Biochemist: What is the target, and what does the starting design look like?

Structural biologist: The target is a 4-fold beta flower domain-containing protein from Hyphomicrobiales, and the binder is a helical minibinder of 75 residues. Every structure and change in binding here comes from prediction, with nothing measured at the bench.

Target: MDFHDQNGRATHYIDQGGVLYTWAGMAVGVLYGSDLYDNQGNQIGIVESGWIRDLSGDAVAFARGASGGPLPPVTKVQPVKGVPEVPPVPAVPAIPQVRAVPSLRWSGYSLDDILHVR

Starting design: MTLEELFEALEAAAEAGDFVGAIGNINLLLARFEAGEPGFTPEQRALMRFAERNPRAPKEVFAEAQAYAARRRRQ

Structure prediction before any mutation:
């Protein structure tokens, strides 16, 4: 599933295993259920109805056909995806967040801002 | 991929401390386990049931996968 930023640019994708990749192919997060975790195992957001949202429930990215969020921009031409790479990163325990109500607003943060992987 | 290949990939990711890779493989394995695919060992079924019972605790699931990988390595 390909995800686009507030400007309609493809920036990330999620594979069949729920792994979140940058468009260049770097693994930067993973789904478990609807909850999105970074490489260190910290919850950074939620994925529902074609939206990636921050922990406040505000939209940070969308897939085509997303519903129940802000009006998405027209998607731009997608570049070719890079070859996937998986960096090893030790996990640190975290307490799951209480899920926020989904909003109709764009977040002030990008998906890159809420990810802890550099 | 076969169940054997997916569990080998899971073991490698767990041993390397690769949280994302381990949870990614667990998601693929859970989908096949919930569909009733045959061929899981009793130990593998226990790991899958632990993952099912902990749907909001992927760090605990990861730790359980690391314990599984460590037991597989002991001879």
């Amino acid at each position: 599933m390909d995800f686009h930023d507030q400007n309609g640019r493809a920036t990330h994708y999620i594979d069949q295993g729920g792994v979140l990749y940058t468009w260049a192919g770097m693994a930067v997060g993973v789904l478990y259920g609807s909850d999105l975790y970074d490489n260190q195992g910290n919850q950074i957001g939620i994925v529902e109805s074609g939206w990636i949202r921050d922990l406040s429930g505000d939209a940070v990215a969308f897939a085509r056909g997303a519903s129940g969020g802000p009006l998405p921009p027209v998607t731009k031409v997608q570049p070719v995806k890079g070859v996937p790479e998986v960096p090893p990163v030790p996990a640190v325990p975290a307490i799951p967040q209480v899920r926020a109500v989904p909003s109709l607003r764009w977040s002030g943060y990008s998906l890159d801002d809420i990810l802890h992987v550099r | 991929m076969t169940l054997e290949e997916l569990f080998e990939a899971l073991e490698a990711a767990a041993e390397a401390g690769d949280f994302v890779g381990a949870i990614g493989n667990i998601n693929l394995l859970l989908a096949r386990f919930e569909a009733g695919e045959p061929g899981f060992t009793p130990e593998q079924r226990a790991l899958m049931r632990f993952a099912e019972r902990n749907p909001r605790a992927p760090k605990e699931v990861f730790a359980e996968a690391q314990a599984y990988a460590a037991r597989r390595r002991r001879q």

Biochemist: How does it sit?

Structural biologist: The binder's second helix lays F19, V20 and I23 on a strand surface around target V30, while its N27 and L28 meet the target near G17. The backbones of binder A51 and N54 hydrogen-bond to target Y32, and binder R56 forms a salt bridge with target D35. From the fourth helix, P58 and V61 rest on target Y32, and K59 and F62 reach the target's proline-rich loop.

Biochemist: What does G21A do in the first trial?

Structural biologist: It ranks lower than the starting design, our baseline. Neither glycine nor alanine at this second-helix position makes steady contact with the target, but binder F19 and F62 both lose touch with target A91. The added methyl may shift the binder's packing, though the contacts don't settle the cause.

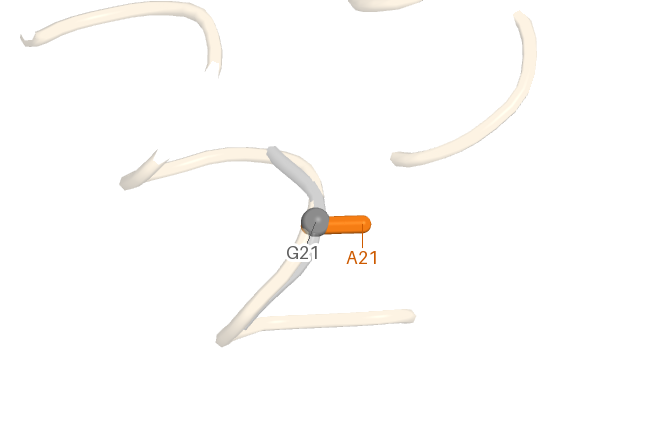
G21A, with no target residue near enough to draw; close-ups show the old side chain in gray, the new in orange and target residues in blue. In every panel, a dashed line is a polar contact in that particular model; the discussion ignores those that don't recur across predictions.

Biochemist: And K59E?

Structural biologist: Predicted affinity is far lower. The lysine hydrogen-bonds to target N42 and the backbones of Q40, V92 and P93, and lies against G41 and the V92 to A94 stretch. With glutamate, the binder cannot be placed reliably. Backbone carbonyls need hydrogen-bond donors, so a carboxylate probably faces repulsion there.

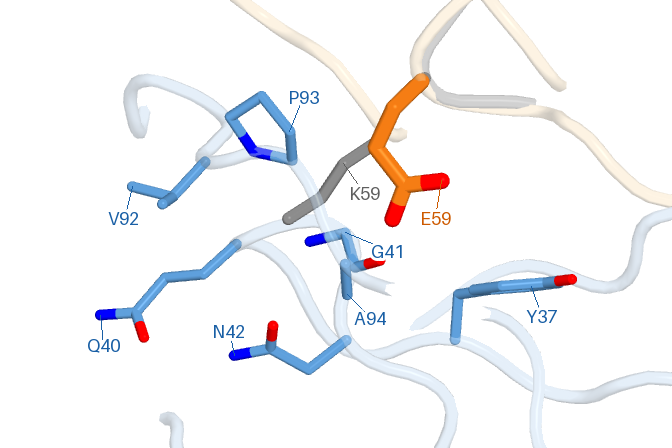
K59E overlaid on the baseline pose, with target Q40, G41, N42 and V92 to A94.

Biochemist: What about L28F?

Structural biologist: Computed binding goes down sharply. The leucine, on the second helix, rests against target Q16 and G17, whereas the variant has no dependable binding mode. A rigid aromatic ring may be too bulky so close to that loop.

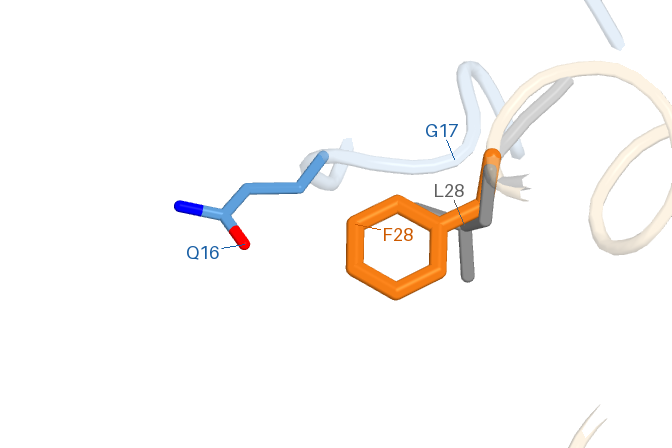
L28F overlaid on the baseline pose, beside target Q16 and G17.

Biochemist: How does F62T fare?

Structural biologist: It ranks far lower. The phenylalanine covers target A91, and with threonine the model is unsure where the binder sits. A short polar side chain presumably cannot replace that broad nonpolar surface.

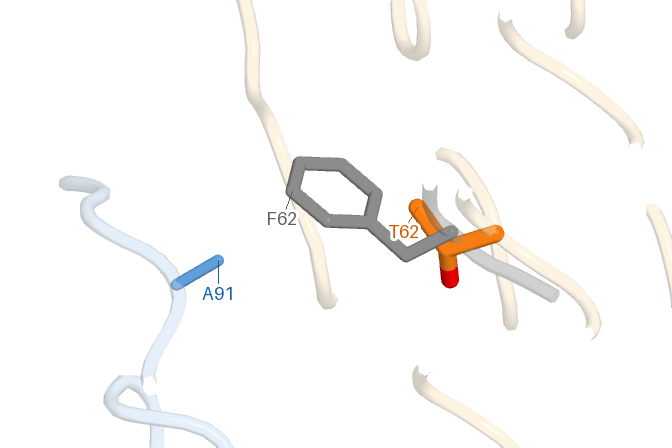
F62T beside target A91.

Biochemist: And F62E, at the same position?

Structural biologist: Predicted affinity is again far lower. Glutamate makes no lasting contact with the target. Binder F19 also loses target A91, and binder K59 loses target G41, suggesting that the ring helps seat its neighbours.

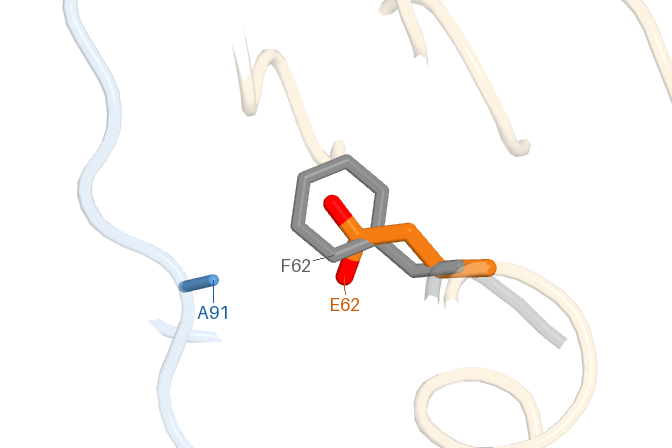
F62E beside target A91.

Biochemist: What happens with F62R?

Structural biologist: Computed binding drops steeply, and no trustworthy arrangement replaces the one with phenylalanine on target A91. Since a small polar residue and both charges all fare badly, the likely requirement is nonpolar bulk, perhaps partly for the binder's own fold.

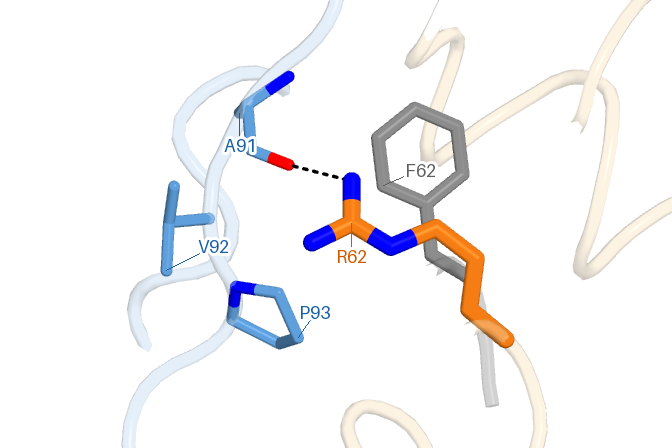
F62R with target A91, V92 and P93.

Biochemist: How about K59R?

Structural biologist: Predicted affinity is higher, and this becomes the baseline. Arginine keeps the lysine's partners, including the hydrogen bonds to target N42 and the Q40, V92 and P93 backbones, although binder F19 loses target A91. No new contact explains the gain. The guanidinium group may simply offer the carbonyls better geometry, consistent with glutamate's poor showing.

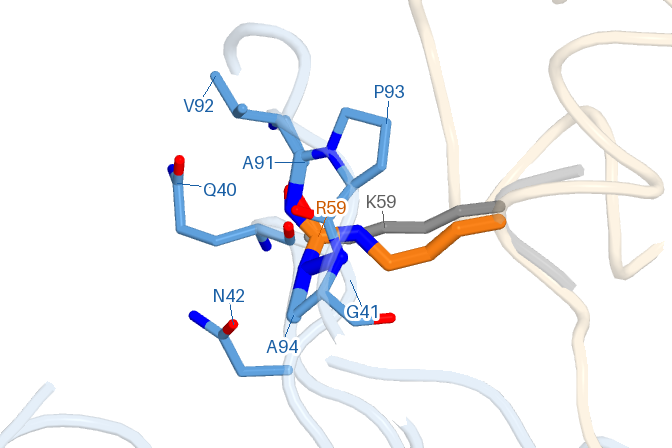
K59R with target Q40 to N42 and A91 to A94.

Biochemist: What does V61N do on that background?

Structural biologist: It ranks far lower. The valine sits against the ring of target Y32, and with asparagine the binder's placement is uncertain. An amide is probably a poor partner for that ring, and it also favors a helix less.

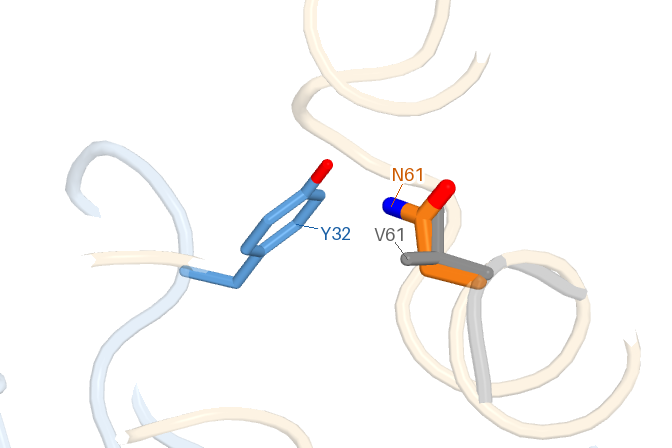
V61N overlaid on the baseline pose, beside target Y32.

Biochemist: And F19H?

Structural biologist: Computed binding falls a long way. Binder F19 nestles against target V30, Y37 and G41, while the histidine variant yields no convincing complex. Histidine keeps a flat ring, but it is smaller and more polar, which likely suits this hydrophobic patch badly.

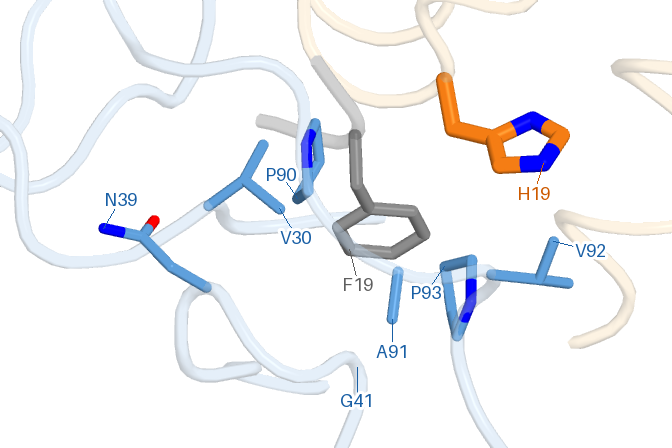
F19H with target V30, N39, G41 and P90 to P93.

Biochemist: What comes of V20I?

Structural biologist: It ranks higher and is carried forward, so the baseline now has both K59R and V20I. The valine touches target V19, G29, V30 and N39. Isoleucine keeps those and also reaches A27 and V28. Its extra carbon plausibly fills spare room over the strand while preserving the branched shape.

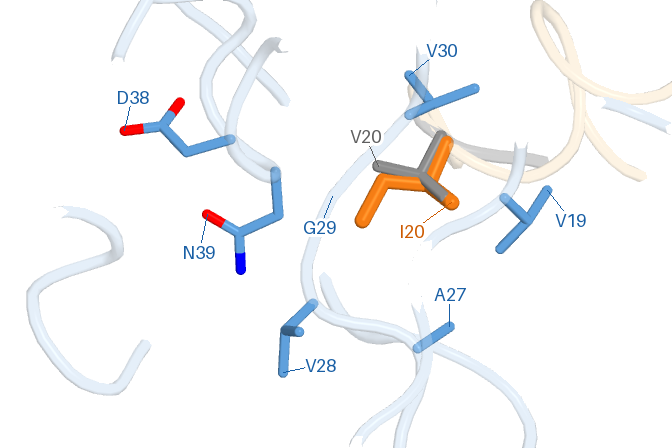
V20I with target V19, A27 to V30, D38 and N39.

Biochemist: And A51V?

Structural biologist: Predicted affinity is about the same, so the baseline stays. This third-helix position keeps its backbone hydrogen bond to target Y32, and valine adds side-chain packing on that tyrosine. However, binder V61 loses its own contact with it, so one contact may merely replace another.

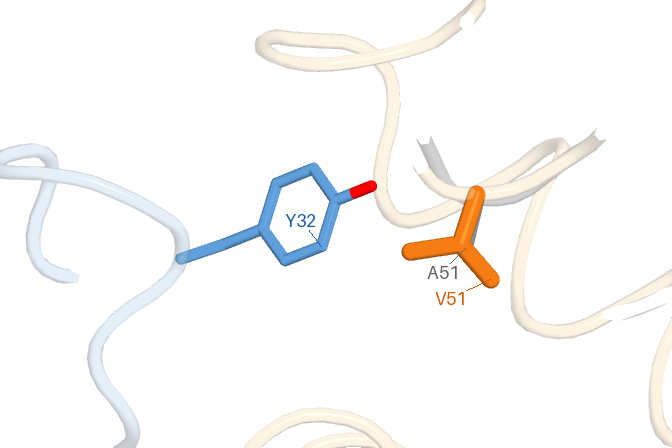
A51V beside target Y32.

Biochemist: What about A57S?

Structural biologist: Computed binding is essentially unchanged, and the swap is not kept. Alanine and serine both only graze target Y32 from this binder loop, so the hydroxyl seems to have little to gain or disturb.

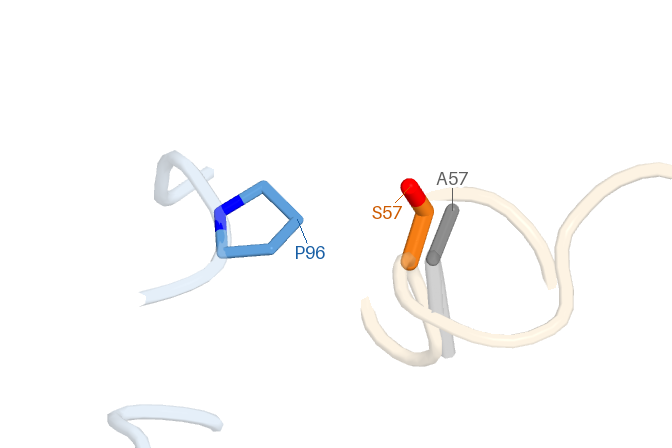
A57S near target P96.

Biochemist: How does F19K do?

Structural biologist: It ranks far lower, with no reliable docking. Lysine puts a flexible, charged chain where the ring met target V30, Y37 and G41. Burying that charge is probably costly, echoing the result with histidine.

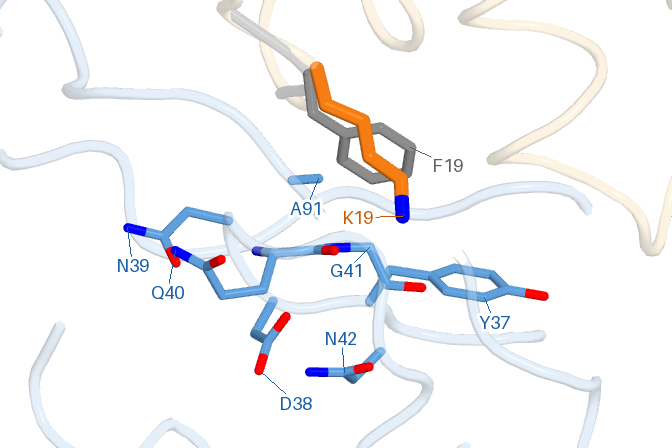
F19K overlaid on the baseline pose, with target Y37 to N42 and A91.

Biochemist: And I20M?

Structural biologist: Predicted affinity is much lower. The isoleucine fits against target V19, A27 to V30 and N39, but methionine leaves the binding mode unresolved. Valine, isoleucine and methionine are all hydrophobic, so shape appears decisive, with a compact, branched side chain preferred to a long, flexible one.

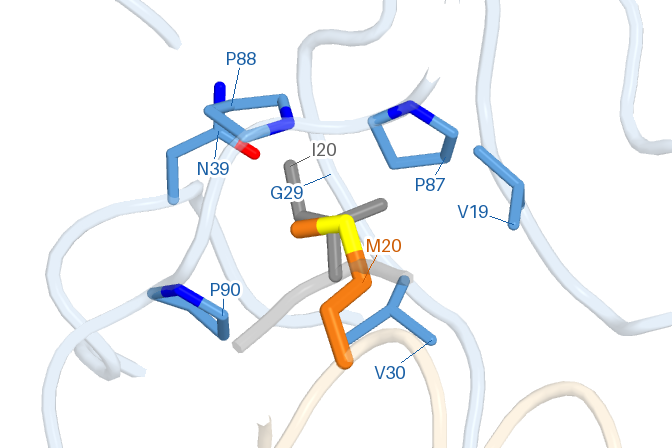
I20M with target V19, G29, V30, N39, P87, P88 and P90.

Biochemist: What does V61E give?

Structural biologist: Computed binding goes down sharply, and the model finds no firm placement. The valine's nonpolar contact with target Y32 is again the likely loss. Glutamate suits helices well, so polarity explains this and the asparagine result better than helix preference does.

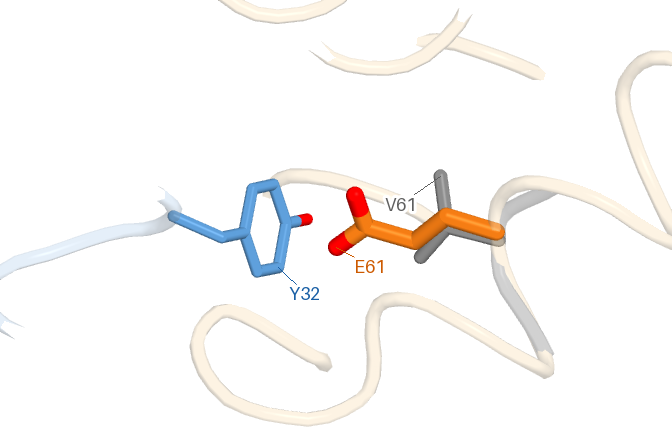
V61E overlaid on the baseline pose, beside target Y32.

Biochemist: And F19V?

Structural biologist: It ranks far lower, and its position on the target is uncertain. Valine is nonpolar but probably too short to span target V30, Y37 and G41 as phenylalanine does. Taken with histidine and lysine, this suggests the site needs both size and hydrophobicity.

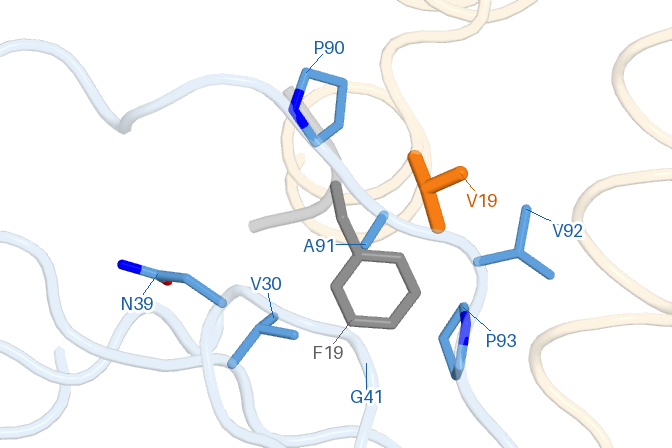
F19V with target V30, N39, G41 and P90 to P93.

Biochemist: Which design comes out best overall?

Structural biologist: The one carrying K59R and V20I. It ranks far higher than the start, and its interface is confidently predicted.

Final design: MTLEELFEALEAAAEAGDFIGAIGNINLLLARFEAGEPGFTPEQRALMRFAERNPRAPREVFAEAQAYAARRRRQ

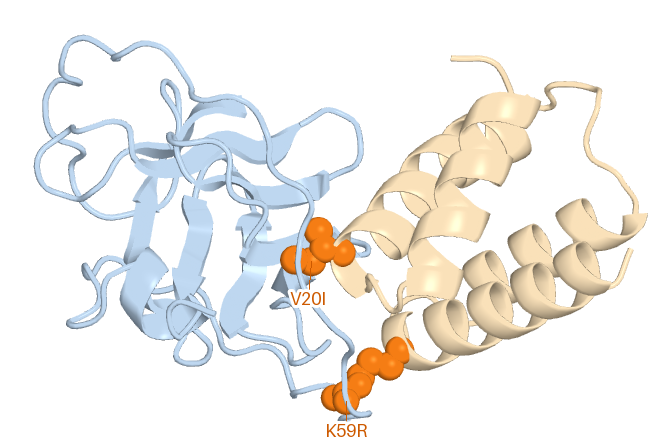
The final complex, with the target in pale blue, the binder in pale orange and the side chains changed from the start as orange spheres.

Biochemist: So what does this target want from a binder?

Structural biologist: The predictions favor closely fitted nonpolar side chains on its strands: phenylalanine at binder position 19 against target V30 and Y37, isoleucine at 20 along target A27 to V30, and valine at 61 on target Y32. At binder position 59 they favor a long, positive hydrogen-bond donor, arginine over lysine, which in the final model bonds to the backbones of target Q40 and V92.

They also favor keeping binder G21, L28 and F62, although F62's contact with target A91 is absent from the final model, so its role may be indirect. Binder I23, N27, N54, R56 and P58 contact the target but are untested, while positions 51 and 57 tolerate the modest swaps tried.

The things to avoid are a negative charge at binder position 59, polar or charged residues at 19, 61 and 62, and nonpolar residues of the wrong size or shape, such as valine at 19, methionine at 20 or phenylalanine at 28.